Designing a minibinder against the copper chaperone PCu(A)C

The binder covered a patch of the Spiribacter copper chaperone PCu(A)C where beta strands, bearing methionine, arginine and tyrosine side chains, lay between loops containing proline, alanine and glycine. The first helix of this 70-residue minibinder rested on the loops, its second helix crossed the strands, and the loop after that reached the edge of the patch.

Target sequence: MPNRLVVTLLALLMATGMATAKAEITVEGVWSRATAPGLDRGAVYFELENTGRRGDQLIGVSTPRAPRAELHQTIEEGGNSRMVHTPEVRVPAEGEVVFEPGGRHVMLMGLTESLREGETFELTLELEHNGPVTLTVNVLPPTAMGADD

Starting binder sequence: SLEEKKAAARFLIAVLKFLLKRLEKNPGDKQARFQVAQDYEYVGEGEFALATPEEIKKFIKKLEEIVKEA

Here is the predicted structure of the unmutated complex.
Amino acid sequence: MPNRLVVTLLALLMATGMATAKAEITVEGVWSRATAPGLDRGAVYFELENTGRRGDQLIGVSTPRAPRAELHQTIEEGGNSRMVHTPEVRVPAEGEVVFEPGGRHVMLMGLTESLREGETFELTLELEHNGPVTLTVNVLPPTAMGADD
Amino acid sequence: SLEEKKAAARFLIAVLKFLLKRLEKNPGDKQARFQVAQDYEYVGEGEFALATPEEIKKFIKKLEEIVKEA
Repeated sequence: MPNRLVVTLLALLMATGMATAKAEITVEGVWSRATAPGLDRGAVYFELENTGRRGDQLIGVSTPRAPRAELHQTIEEGGNSRMVHTPEVRVPAEGEVVFEPGGRHVMLMGLTESLREGETFELTLELEHNGPVTLTVNVLPPTAMGADD
Repeated sequence: SLEEKKAAARFLIAVLKFLLKRLEKNPGDKQARFQVAQDYEYVGEGEFALATPEEIKKFIKKLEEIVKEA
């Protein structure tokens, strides 16, 4: 018969096991470039990983920092590039989606104050299956080309 | 205001000169090319085009004229 200490430890392990379950969606490298004074647009970049066995769909994005935010993708055709609004972005099962300069980004529109180097702000991603994910965006120097400066 | 336009122009000139240097060193730098195209869109320069170093220099000159306006 196990003593009371062993039973107590087993109960704690079961409880902590449930508390340590990892989210299926993780997002890293969340950044934006500082923006010019008086310009009302910005871009947000990040790496989104889905470790779950079910695919998901990024179906919206919002921030208190701007009245409009949209998911966009750069496409290159015939030596030109175009940025297109993509209302939904597929998130593969056991895969990732990368938002980076020259690829996908979140476009912020109607900024009333420029994004200043060193500040942070919140961005919420809306996933169809996993629900909302709130990110902290780091505003990097205006010459940044990646999350590490 | 005029002072806000000049401040924005100075900011953009600095960024574009940085990107231009990258492109002169490595014309195949796709991130620098696309960042220039994104900056053009943000200032309302119409359709996204992959800017050449010559076009970037012309845009910088246009911005420098804004900085000099009375």

All structures here were modelled, so every effect on binding is a prediction rather than a measurement. Each design was made from the best one so far, called the parent, and compared with it. Mutations always refer to the binder.

The first design was p.Leu12Gly/p.Ala37Leu/p.Phe48Tyr. Leu12 had rested on the target's Leu39 and Phe48 on its Ser81, Arg82 and Met83, while Ala37 had made no lasting contact. The design ranked far lower. It could not be placed reliably on the target, leaving no contacts to interpret. Glycine may have loosened the first helix, or leucine crowded the binder's interior, but neither was tested alone.

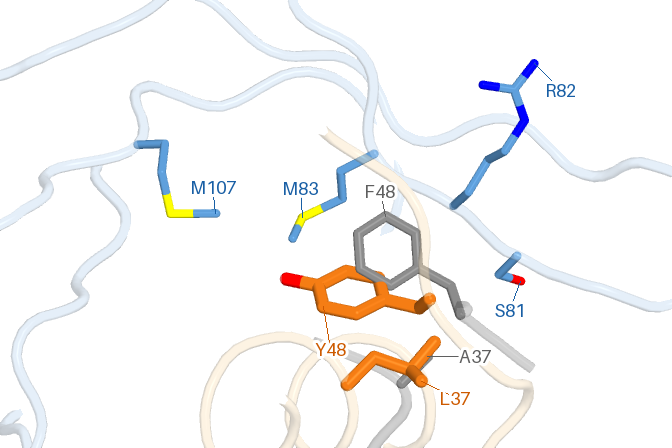
Mutations p.Phe48Tyr and p.Ala37Leu with target Ser81, Arg82, Met83 and Met107, with old side chains in gray, new ones in orange and target residues in blue. The close-ups each come from a single predicted structure, whose polar contacts are dashed; the discussion ignores those that don't recur across predictions.

Next came p.Phe34His/p.Glu41Asp/p.Phe48Tyr. Phe34 had touched the target's Thr74, Glu76, Ser81 and Gly102, Glu41 its Met83, and Phe48 the stretch from Ser81 to Met83. The ranking hardly moved. His34 hydrogen-bonded to target Glu76 and Ser81, and Asp41 formed a salt bridge with target Arg41, but Tyr48 only grazed Ser81, and binder Asp39 lost its salt bridge to target Arg33. Gains and losses may have cancelled.

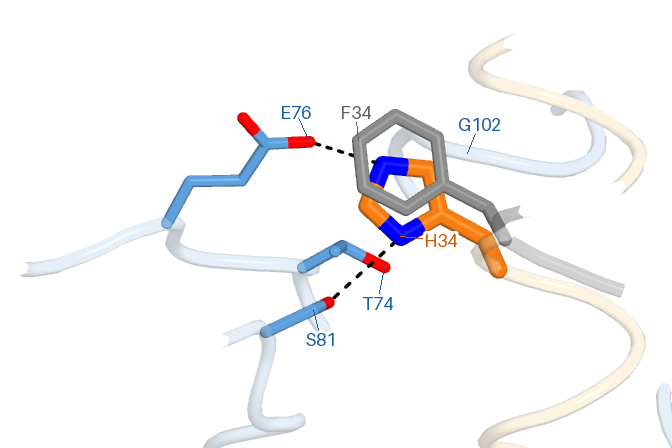
Mutation p.Phe34His with target Thr74, Glu76, Ser81 and Gly102.

In p.Ala7Arg, an alanine that had brushed the target's Pro37 became a long, charged residue. This design ranked about level with the parent. Arginine also just brushed Pro37, suggesting that its extra length found no partner.

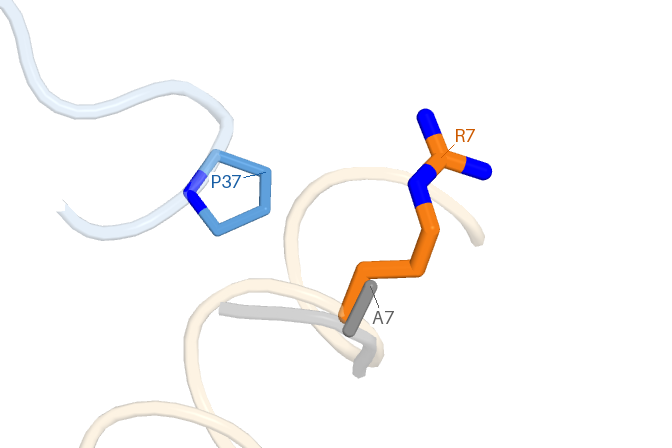
Mutation p.Ala7Arg beside target Pro37.

The design p.Phe11Ala/p.Arg33Asp/p.Asp39Gln altered both contacting helices. Phe11 had lain against target Ala34, Thr35, Ala36, Pro37 and Pro142. Salt bridges had joined binder Arg33 to target Glu76, and binder Asp39 to target Arg33. The predicted loss was large, and no dependable binding arrangement emerged. Removing a ring, reversing one charge and neutralizing another could each have contributed.

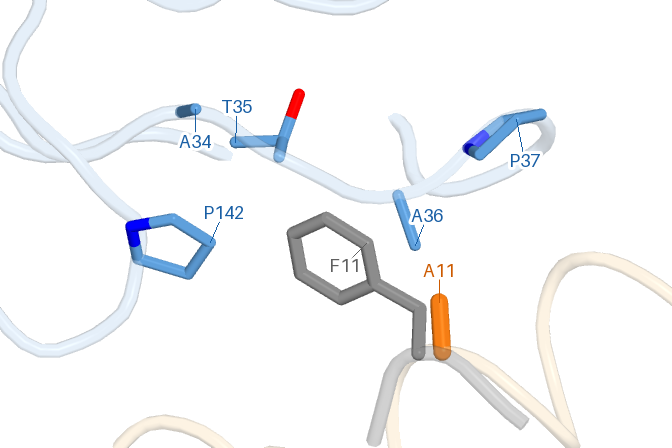
Mutation p.Phe11Ala with target Ala34 through Pro37 and Pro142.

With p.Ala8Gly, the first helix shed a methyl group at a position lightly touching target Ala36 and Pro37. The result was a predicted gain, and this design became the parent. Gly8 kept the same faint contacts, but binder Glu4 now met target Pro37 and Gly38, and binder Ala49 met target Asn80, while binder Phe48 lost its packing. Glycine usually costs helix stability, but here its small size may have let the binder settle differently against the loop.

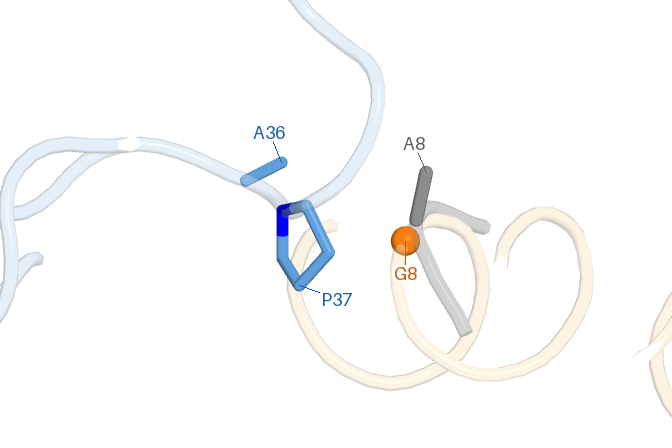
Mutation p.Ala8Gly beside target Ala36 and Pro37.

The mutation p.Tyr42Phe took the hydroxyl off a second-helix ring that had contacted target Leu39, Arg41 and Gly42. It ranked higher and was carried forward with Gly8. Phe42 stayed against Arg41 and Gly42 and reached the target's Met83 and Met107. Methionines pack well against aromatic rings, and this site probably suited a wholly nonpolar one.

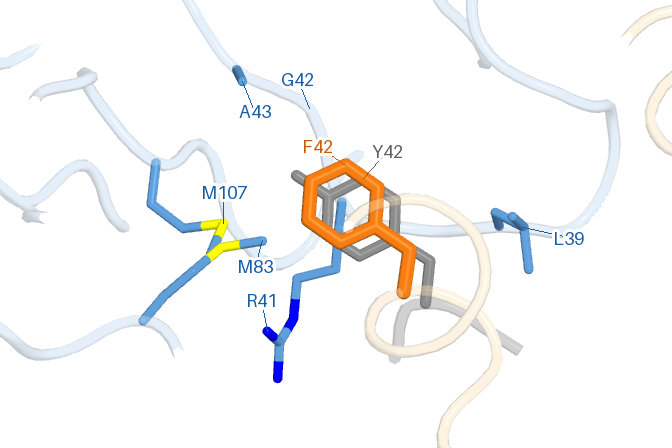
Mutation p.Tyr42Phe with target Leu39, Arg41, Gly42, Met83 and Met107.

Then p.Phe42Gln put a flexible amide in place of the ring lying against target Arg41, Gly42, Met83 and Met107. A predicted loss followed. Gln42 hydrogen-bonded to the backbone of target Ala36 and still touched Arg41, but left the methionines. The new bond apparently did not repay the lost nonpolar packing.

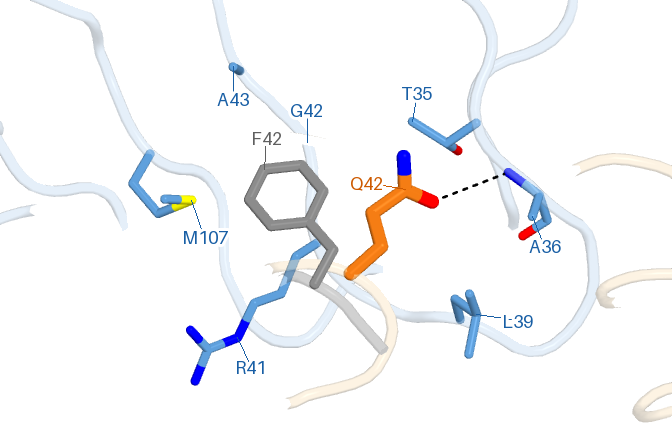
Mutation p.Phe42Gln with target Ala36, Arg41, Gly42 and Met107.

One helical turn away, p.Gln38Lys replaced a glutamine that had hydrogen-bonded to target Tyr45 and leaned on target Met83. This design ranked far below the parent. Lys38 retained the Met83 contact without the hydrogen bond, and binder Phe42 slipped off Met83. Unlike glutamine, a lysine side chain cannot accept a hydrogen bond, and its charge may also have been unwelcome near the target's Arg33.

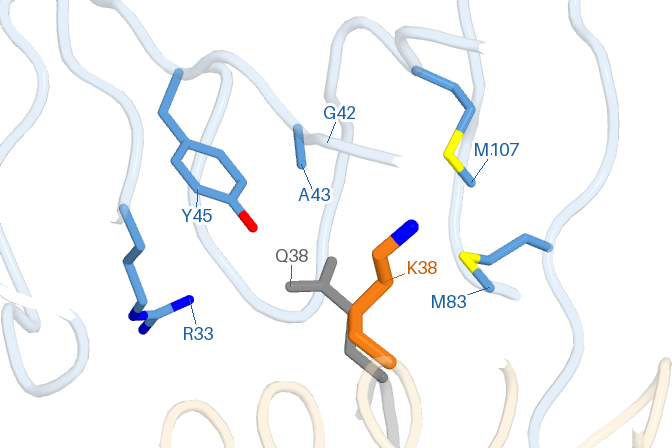
Mutation p.Gln38Lys with target Arg33, Tyr45, Met83 and Met107.

In p.Leu19Phe/p.Gln31Asn/p.Phe34Gln, the old Leu19 had grazed target Met145, Gln31 had packed against that methionine and bonded to its backbone, and Phe34 had touched target Thr74, Glu76 and Gly102. The combination ranked lower. Yet Phe19 contacted target Thr143 and Met145, Asn31 added a hydrogen bond to target Arg33, and Gln34 bonded to target Thr74, His105 and the Gly102 backbone. Polar groups must shed water to form such bonds, which may have offset their value, though no single mutation could be blamed.

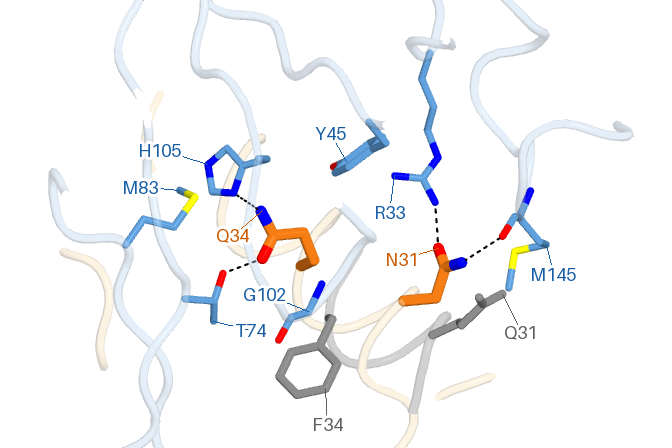
Mutations p.Phe34Gln and p.Gln31Asn with target Arg33, Thr74, Gly102, His105 and Met145.

The mutation p.Phe11Trp enlarged the ring seated against the target's Ala34 to Pro37 loop and Pro142. It brought a large predicted loss. Trp11 touched the same residues, but binder Gln35 lost its bond to the Pro142 backbone, and binder Phe42 lost target Met83. The bulkier ring may have shifted the neighbouring helix.

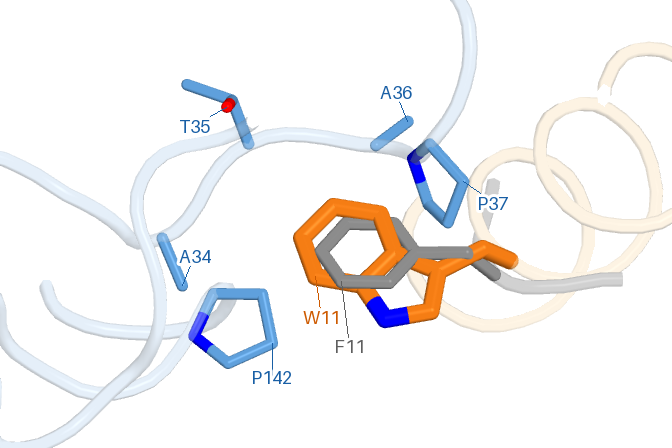
Mutation p.Phe11Trp with target Ala34 through Pro37 and Pro142.

At the same site between the target's loops, p.Phe11Leu supplied a smaller, branched side chain. This too ranked far lower. Leu11 reached only target Ala36 and Pro142, giving up Ala34, Thr35 and Pro37. Together with tryptophan, this suggested that the site needed phenylalanine's size and flat shape, and that being hydrophobic was not enough.

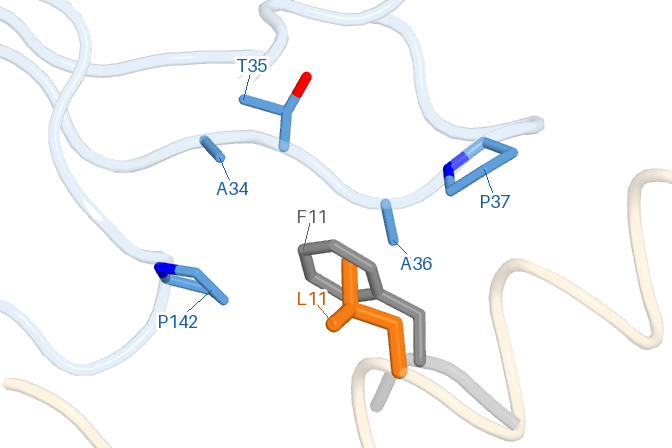
Mutation p.Phe11Leu with target Ala34 through Pro37 and Pro142.

Farther along the first helix, p.Phe18Leu replaced a ring resting on target Thr143. The predicted loss was again large. Leu18 still touched Thr143, so the local contacts did not explain it. Binder Gln35 switched its backbone partner from target Pro142 to Ala144, and binder Phe42 left target Met83, hinting that the ring had helped position the helices.

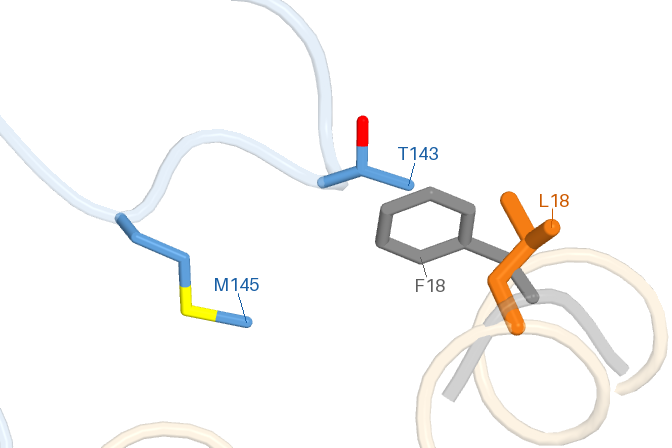
Mutation p.Phe18Leu beside target Thr143 and Met145.

The design p.Glu41His/p.Ala49Pro/p.Leu50Arg changed the second helix and the following loop. Glu41 had lain on target Met83, Ala49 had skimmed target Gly79 and Asn80, and Leu50 had just reached Gly79. It ranked higher, and all three mutations passed into the new parent. His41 kept the Met83 contact and bonded through its backbone to target Arg41, Pro49 remained lightly engaged, and Arg50 made a backbone-to-backbone hydrogen bond with Gly79. Proline may have stiffened the loop in a useful shape, but the gain could be assigned only to the set.

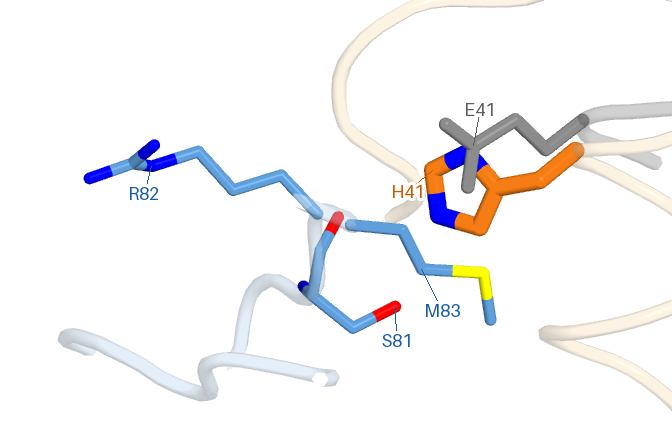
Mutation p.Glu41His with target Ser81, Arg82 and Met83.

Three charged residues changed in p.Glu4Arg/p.Arg22Ala/p.Asp39Gly. Glu4 had contacted target Pro37 and Gly38, Arg22 had lain against target Met145, and Asp39 had paired with target Arg33. The design fell far lower in the ranking. Arg4 only skimmed target Pro37, Gly38 and Thr112, while Ala22 and Gly39 held no stable contact. Lost packing, the missing salt bridge and a glycine within the second helix were all plausible causes.

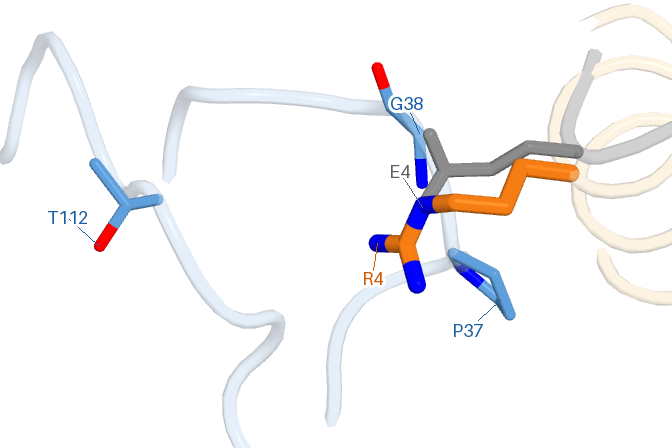
Mutation p.Glu4Arg with target Pro37, Gly38 and Thr112.

On its own, p.Glu4Val replaced the glutamate lying against target Pro37 and Gly38. The prediction was essentially unchanged, and the parent was kept. Val4 touched the same residues more lightly, suggesting that close packing at this end of the helix mattered little.

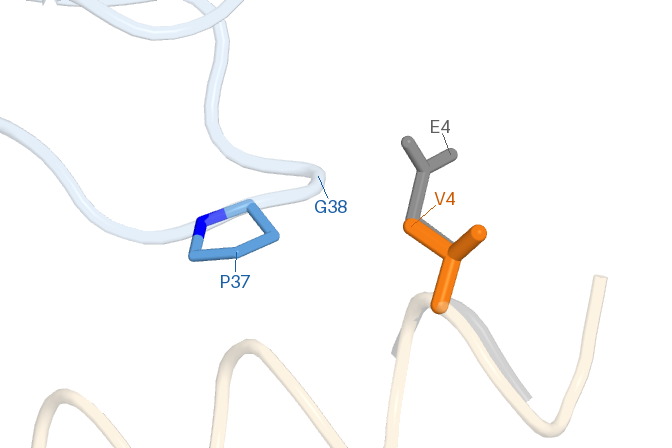
Mutation p.Glu4Val beside target Pro37 and Gly38.

In the third helix, p.Lys68Arg exchanged one positive residue for another at a position with no sustained target contact. It ranked lower. Arg68 also stayed clear of the target, while binder Phe34 gained target Glu76 and binder Gln38 lost target Ala43. These distant shifts offered no clear explanation.

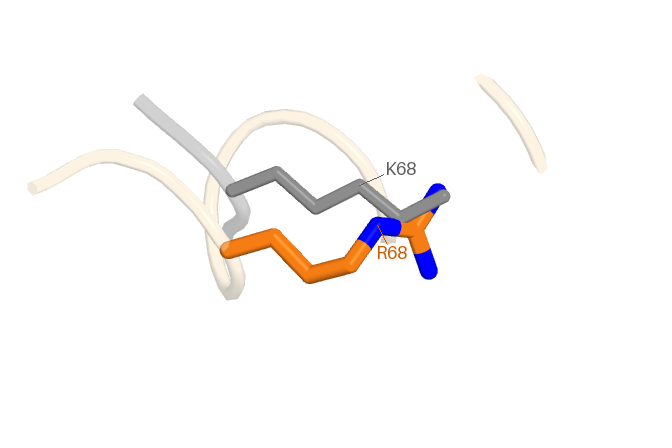
Mutation p.Lys68Arg, with no target residue near enough to be drawn.

The mutation p.Phe42Trp enlarged the ring that, in this parent, touched target Arg41, Gly42, Ala43 and Met107. A large predicted loss resulted. Trp42 kept those partners, but binder Gln35 lost target Pro101 and binder Gln38 lost Ala43. The added bulk may have nudged the second helix away from the strands.

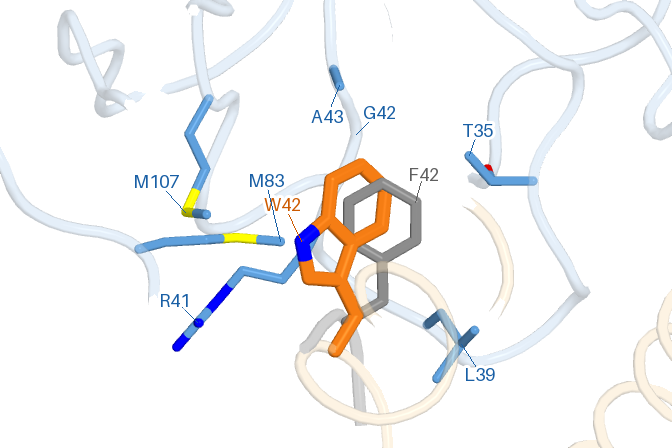
Mutation p.Phe42Trp with target Arg41, Gly42, Ala43, Met83 and Met107.

The best design overall carried p.Ala8Gly/p.Glu41His/p.Tyr42Phe/p.Ala49Pro/p.Leu50Arg. It ranked far higher than the start, and its interface was predicted with confidence.

Final binder sequence: SLEEKKAGARFLIAVLKFLLKRLEKNPGDKQARFQVAQDYHFVGEGEFPRATPEEIKKFIKKLEEIVKEA

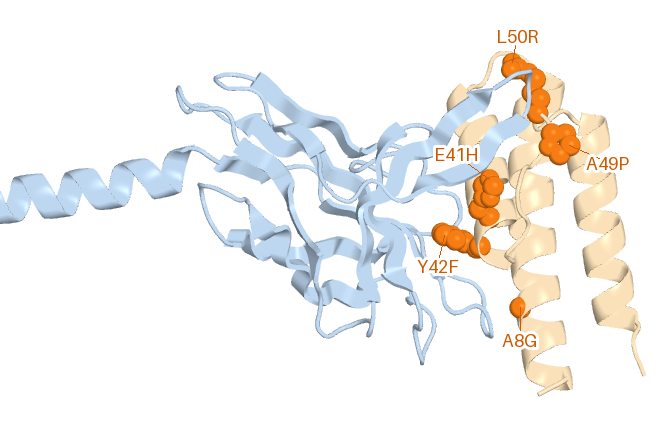
The whole final complex, with the target in pale blue, the binder in pale orange and side chains that differ from the start as orange spheres.

Against this target, the predictions favored closely fitted phenylalanines at binder positions 11, 18 and 42. Phe11, between the target's Ala34 to Pro37 loop and Pro142, outranked both leucine and tryptophan. Phe18, on target Thr143, outranked leucine. Phe42, over target Arg41 to Ala43 and Met107, outranked tyrosine, glutamine and tryptophan.

Around these rings, the predictions favored glutamine over lysine at binder position 38, facing target Tyr45, and glycine over alanine at position 8. They also favored His41, Pro49 and Arg50 as a set, with the binder's loop bonded through its backbone to target Gly79 and Ser81. The best design kept binder Gln35 and Asp39 on the target's Arg33, and binder Arg33 paired with target Glu76, although none was tested alone. Binder positions 4 and 7 tolerated valine and arginine, respectively. The predictions argued against resizing the key rings, trading their packing for a hydrogen bond, or assuming that a conservative change away from the interface would be harmless.